# Designing a minibinder against a DinB family protein

The target was a DinB family protein from the Bacteroidota/Chlorobiota group, possibly a single domain of it.

Target sequence: MKKSIYQSQLMFNMNERLFLNALEGLTDDQTRERLSDHNNPLIWIATHTVWARYNALTFLGQPAKNPFEGMFEKFKAYDPADKYPTLDVVKEEWKKASTLLKSALEAVTEEQLAADSPLKSPIGDFTNGGTIAFLAQHESYDIGQIGFLKKYYTSKAMAY

The site combined several helices with neighbouring loops. The design was a 64-residue minibinder whose first helix lay across this surface, with further contacts from the following loop and second helix.

Starting binder sequence: SKREERLEALRREIKALSVMLDILFTNPADNNGGELSEEQEEQKEEGLKKKKEVEKKIEEELKK

Folding the sequences together gives this model.
Amino acid sequence: MKKSIYQSQLMFNMNERLFLNALEGLTDDQTRERLSDHNNPLIWIATHTVWARYNALTFLGQPAKNPFEGMFEKFKAYDPADKYPTLDVVKEEWKKASTLLKSALEAVTEEQLAADSPLKSPIGDFTNGGTIAFLAQHESYDIGQIGFLKKYYTSKAMAY
Amino acid sequence: SKREERLEALRREIKALSVMLDILFTNPADNNGGELSEEQEEQKEEGLKKKKEVEKKIEEELKK
């Protein structure tokens, strides 16, 4: 286990469970509802979360085909005309992305992690290791929003 | 070849930049037509500029 990403790995492992817990008890119809014209539906956030996890593999040098490629690129916002996946598809792709991410995190070298990231993230550490930490934080934020909506629609808090 | 290796490295760099830009500026907290803050707009412009610089390097390699 590489020291520079140890805490990030813990966050990704915890989030693997939390993402699925946040989706428990929801129907596909509930995931497509919007709280307002200024809020994304839950399905957008959940699909975006899986999309981002597949993209983290690129930073780890183990890119894989992203099943949701094209849905979020070029700063694409929610479009009600788009067709979003079912919860079952999102959960299945989450599990696949999580397996790939575990392998990629084990394979990345300290040299790769210490190298400069192509962009500065808000995390304040501009190495690739810092970018991985940012992606873990970003994912946790997404899951928090999903958990909020899960309680809103089902009246039950996610398991934590 | 060395040229093909340089082109592949540049294309990988563009993909990484594009992925990072999309993640940073597709903010689920400020989406559905939400506007970026001034700081976020500056960060987005800086990233797009870096992407254009790499694209220019690819064009230069292809002209050799």

All structures and outcomes were computed, and none was confirmed by experiment. Every mutation was in the binder, and each mutant was built on and compared with the current lead, initially the starting design.

## 1. K44M

K44, in the binder's second helix, packed against target F75. K44M was likely on par with the starting design and was not kept. Methionine made the same contact, suggesting that the aromatic ring could use either side chain's nonpolar stretch and did not need the charge.

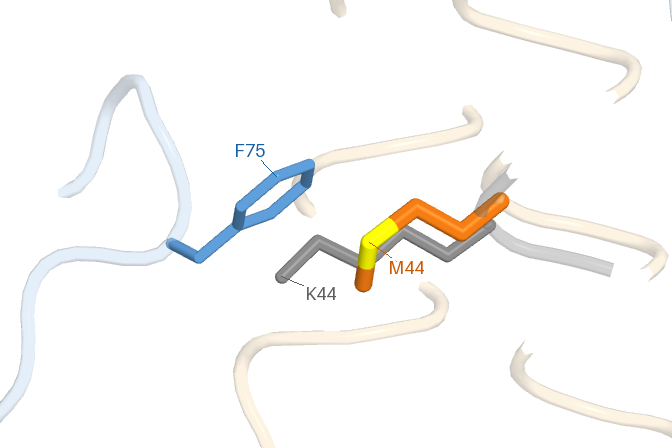
K44M beside target F75, with the old side chain gray, the new one orange and target residues blue. Only one of the repeated predictions is pictured each time, with dashes for its possible hydrogen bonds; the text counts only contacts that most of the models share.

## 2. P28S/A29F

Binder loop residues P28 and A29 both rested on target Y141. With P28S/A29F, predicted affinity stayed about where it was, and the pair was dropped. S28 had no steady partner and F29 only grazed target N40, so the Y141 packing appeared dispensable.

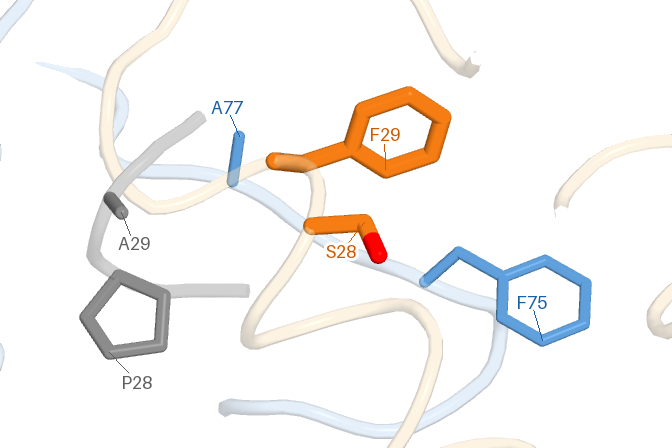
P28S/A29F near target F75 and A77, with the old binder superimposed on the new pose.

## 3. D22M

D22, in the first helix, packed on target W51 and E73 and hydrogen-bonded to the backbone of target K74 and F75. Predicted binding after D22M was about the same, so D22 stayed. Methionine lay among target W44, H48, W51 and F72, and this aromatic packing may have offset the lost hydrogen bonds.

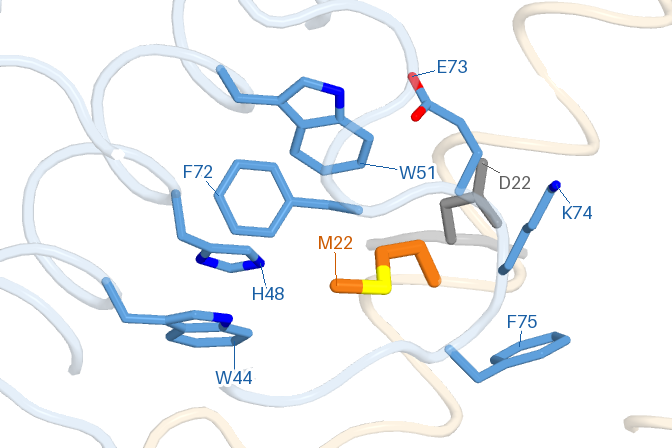
D22M with target W44, H48, W51, F72, E73, K74 and F75.

## 4. A16M

A16, in the first helix, only just reached target F59 and P118. A16M was likely a better binder and became the current lead. Methionine packed against both residues, probably filling a nonpolar gap that alanine was too short to occupy.

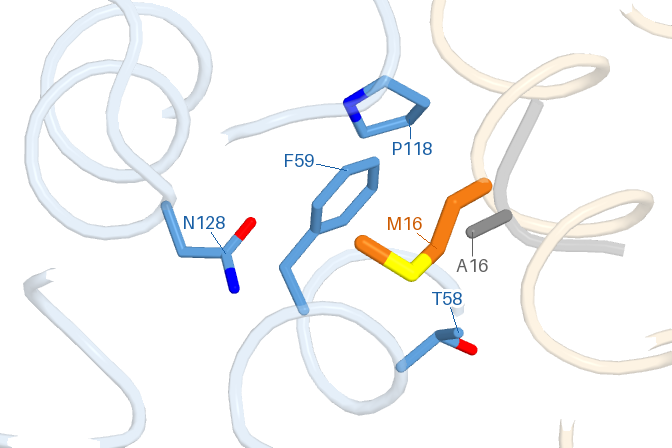
A16M with target T58, F59, P118 and N128.

## 5. I23L

I23, in the first helix, packed against target F134 and H138. With I23L, computed affinity was essentially unchanged, and the lead stood. Leucine contacted target A52 and L135 instead, apparently exchanging one patch of packing for a comparable one.

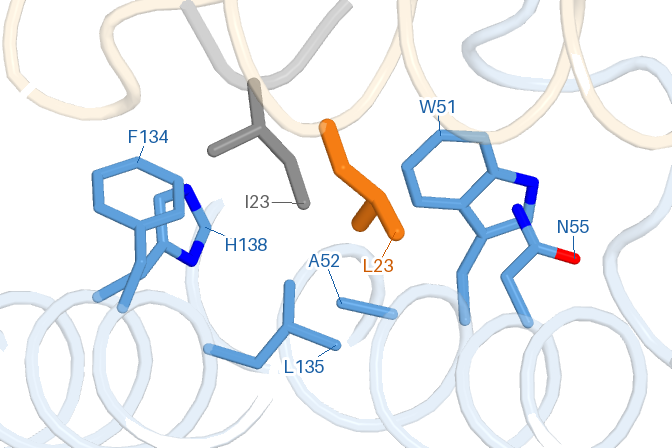
I23L with target W51, A52, N55, F134, L135 and H138.

## 6. N27P

N27, in the binder loop, hydrogen-bonded to target Y141. Predicted binding after N27P was stronger, and this mutant took the lead. Proline merely brushed target F75, and binder P28 lost its backbone hydrogen bond to target N40, although binder M20 gained packing on target F134. These contacts did not clearly explain the gain; proline may have stiffened the loop in a favorable shape.

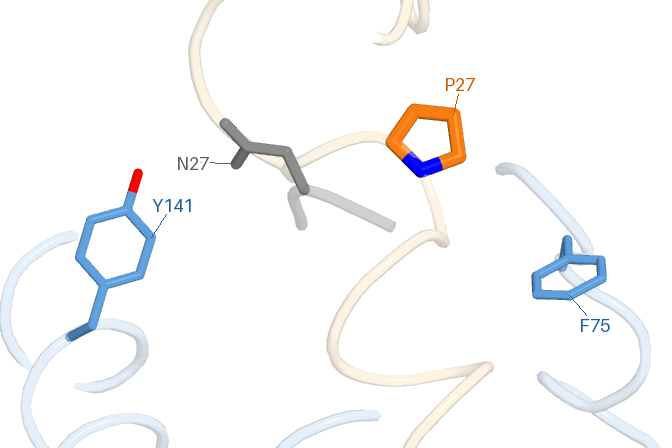
N27P with target F75 and Y141.

## 7. V19E/K44P

V19, in the first helix, packed on target N55 and F59, while K44 in the second lay against target F75. V19E/K44P was likely a far poorer binder than the current lead and was discarded. No reliable binding pose emerged. A charge beside target F59 or a helix-disrupting proline could each have been responsible, and the pair could not distinguish them.

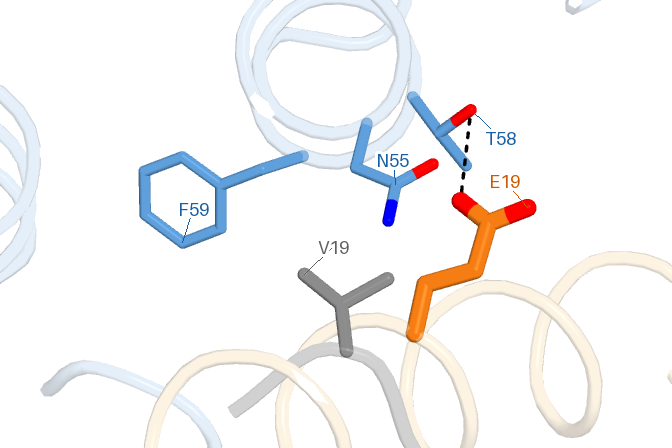
V19E with target N55, T58 and F59.

## 8. M20S

M20, in the first helix, nestled among target F59, L119, S121, T131 and F134. With M20S, predicted affinity fell, so methionine was retained. Serine kept only the L119 contact, the binder shifted, and binder K15 lost its salt bridge to target E69. The small polar side chain probably left a largely hydrophobic pocket unfilled.

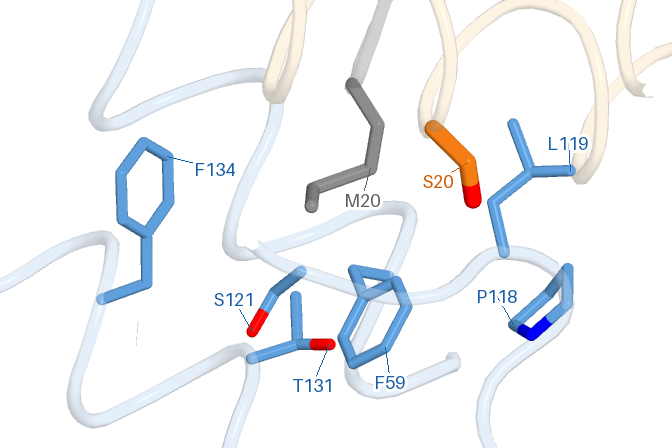
M20S with target F59, P118, L119, S121, T131 and F134.

## 9. M16Q

Binder M16 packed on target F59 and P118. Modelled binding after M16Q was weaker, and the mutation was rejected. Glutamine kept both contacts and added a hydrogen bond to the F59 backbone, but the salt bridge from binder K15 to target E69 disappeared. Taken with the alanine result, this suggested that the position needed both reach and nonpolar character.

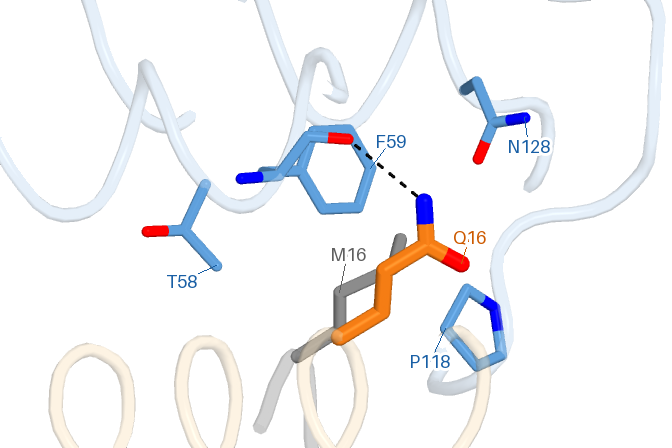
M16Q with target T58, F59, P118 and N128.

## 10. A29G/G33L

In the binder loop, A29 lightly touched target N39 and N40, and G33 grazed target H38. A29G/G33L was likely a poorer binder than the current lead and was set aside. G29 made only faint contacts, L33 found no consistent partner, and binder M20 lost target F134. Moving a glycine could have altered the loop's preferred shape, though neither mutation was tested alone.

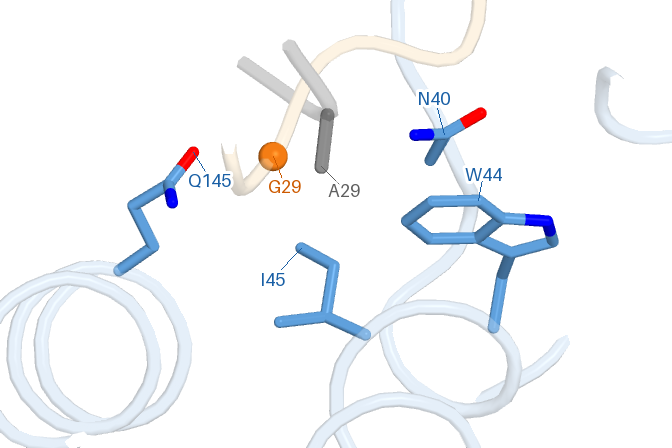
A29G with target N40, W44, I45 and Q145.

## 11. P28S

In the current lead, binder P28 had no stable contact with the target. With P28S, predicted affinity rose, and the mutation was carried forward. Serine only skimmed target N40, and binder D30 came close to the like-charged target D142, so the contacts offered little explanation. Removing the second of two consecutive prolines may have let the loop settle. The earlier, neutral P28S/A29F mutant had lacked P27 and included another change.

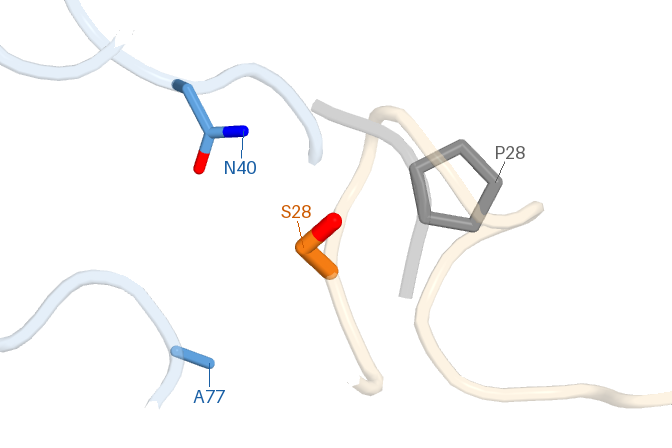
P28S near target N40 and A77, with the old binder superimposed on the new pose.

## 12. V19I

Binder V19 sat against target N55 and F59. Predicted binding after V19I was much the same, and valine stayed. Isoleucine also reached target T58, but binder K15 lost its packing there, so the extra carbon may simply have redistributed contact.

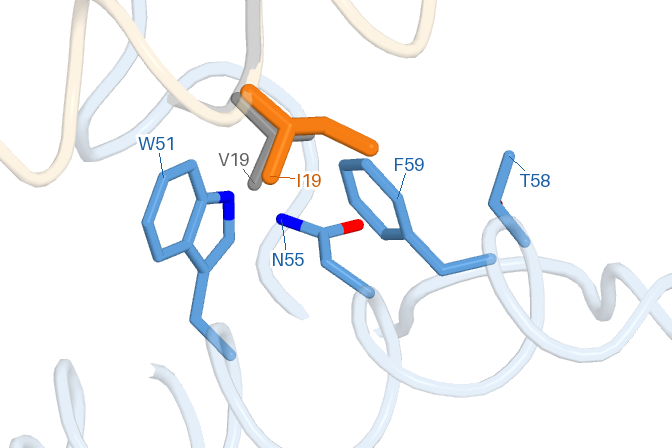
V19I with target W51, N55, T58 and F59.

## 13. L24Y

L24, at the end of the first helix, packed on target P122 and F134. L24Y was likely a much poorer binder than the current lead and was not kept. Tyrosine held both contacts and added target S121, while binder M20 lost target S121 and T131 and binder V19 lost target F59. The bulky ring probably disturbed the seating of its neighbours.

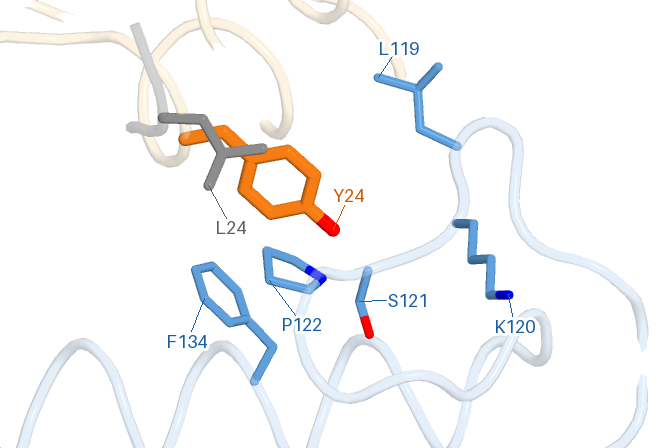
L24Y with target L119, K120, S121, P122 and F134.

## 14. L24I/L48M

Binder L24 contacted target P122 and F134, and L48, in the second helix, packed on target F75. With L24I/L48M, expected affinity stayed roughly level, leaving the lead unchanged. Both replacements kept the same partners, consistent with tolerance for similarly sized aliphatic side chains.

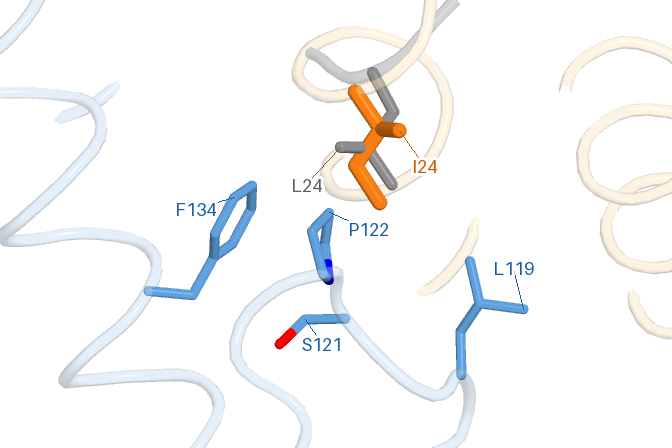
L24I with target L119, S121, P122 and F134.

## 15. M20Q/A29S

Binder M20 filled the pocket between target F59, L119, S121, T131 and F134, while binder A29 brushed target N40. Computed binding after M20Q/A29S was weaker, and both were dropped. Q20 hydrogen-bonded to the target L119 backbone and S29 to target Q145, but Q20 no longer packed on S121, T131 or F134. Poorer pocket filling would fit the M20S result, although A29S could also have contributed.

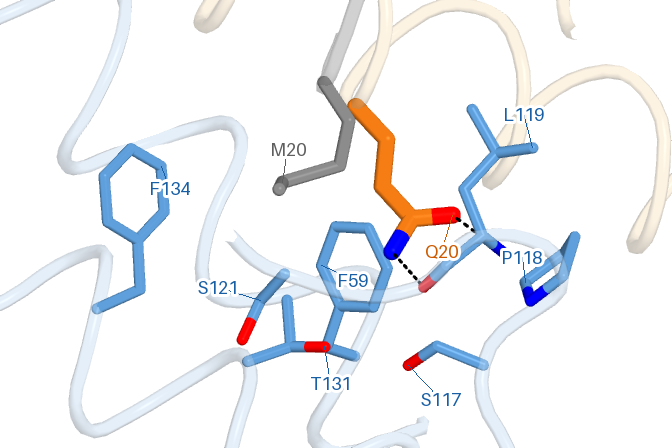
M20Q with target F59, S117, P118, L119, S121, T131 and F134.

## 16. L17A/L21I

In the first helix, L17 packed on target P118 and L119, and L21 on target F75 and L119. L17A/L21I was likely a far poorer binder than the current lead and was rejected. A17 lost P118, while I21 kept both partners. Reduced coverage of this target loop was a plausible cause, as was isoleucine's different branching.

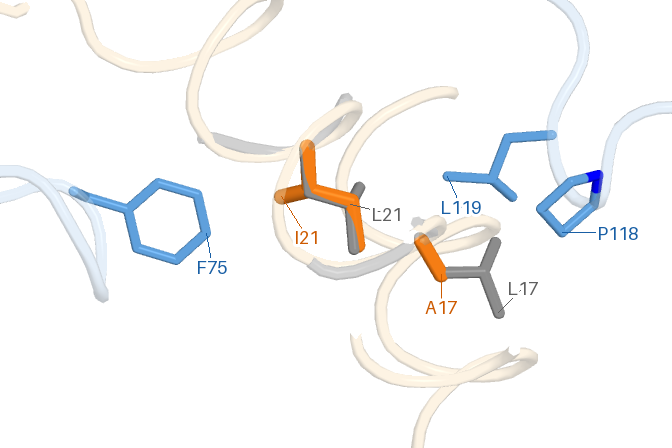
L17A/L21I with target F75, P118 and L119.

## 17. L17M/L24M

Binder L17 lay on target P118 and L119, and binder L24 on target P122 and F134. With L17M/L24M, predicted affinity increased, making this the current lead. Both methionines kept those partners, binder K50 gained packing on target L119, and binder D30 was no longer close to target D142. Flexible, unbranched side chains may have fitted the target loop better, but their separate contributions were unknown.

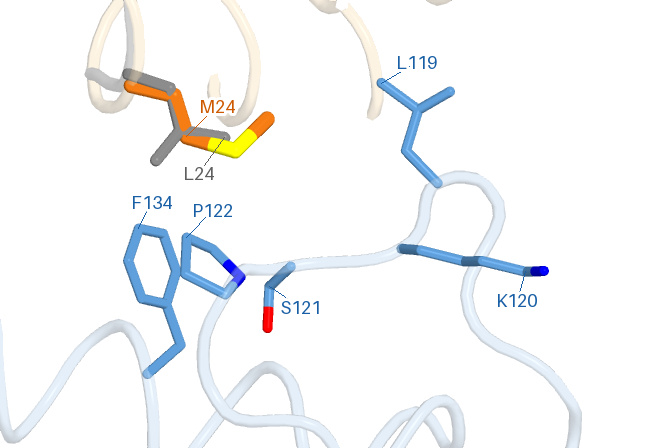
L24M with target L119, K120, S121, P122 and F134.

## 18. I23L/T26G

Binder I23 packed on target F134 and H138, and T26, in the loop, on target F75. Predicted binding after I23L/T26G was stronger, and both were adopted. L23 kept the same partners and G26 scarcely touched F75, but binder P27 now packed on target W44, F75 and K76. Glycine may have given the loop room to turn toward them. I23L alone had been neutral on an earlier lead, which hinted at a role for T26G without isolating it.

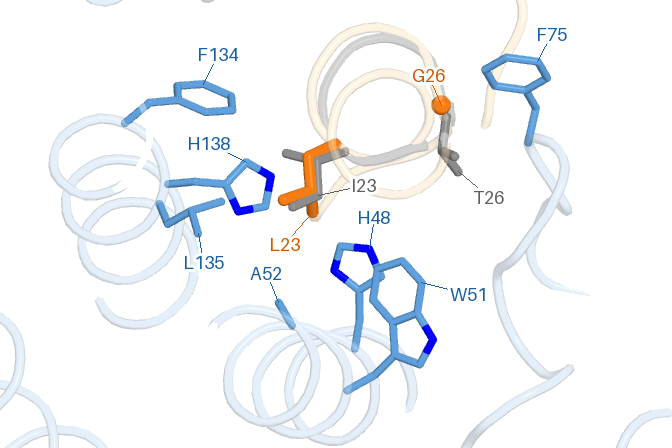
I23L/T26G with target H48, W51, A52, F75, F134, L135 and H138.

## The best design

The best design combined A16M, L17M, I23L, L24M, T26G, N27P and P28S. It was predicted to bind far better than the starting design, with a confidently modelled interface.

Final binder sequence: SKREERLEALRREIKMMSVMLDLMFGPSADNNGGELSEEQEEQKEEGLKKKKEVEKKIEEELKK

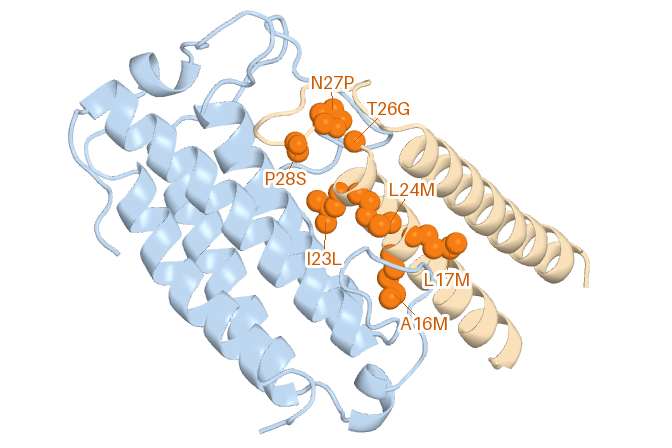
The whole final complex, with the target pale blue, the binder pale orange and side chains that differ from the start as orange spheres.

## What this target wanted from a binder

The predictions favored a hydrophobic face on the binder's first helix. Methionines at binder positions 16, 17, 20 and 24 covered target F59, the P118–P122 loop, T131 and F134, with the clearest individual evidence at 16 and 20. Medium aliphatic side chains suited binder positions 19 and 23, while binder L21, K44 and L48 gathered around target F75. Binder D22 supplied hydrogen bonds to the target backbone, though methionine did about as well, and binder K15 paired with target E69.

In the binder loop, the predictions favored G26, P27 and S28, probably for their effect on its shape. In the final model, P27 lay against target W44, F75, K76 and A77, and the S28 backbone hydrogen-bonded to target N40.

The predictions argued against polar replacements at binder positions 16 and 20, even when these added a hydrogen bond, and against tyrosine at 24. They also disfavored V19E/K44P, L17A/L21I and A29G/G33L, although these were assessed only as pairs.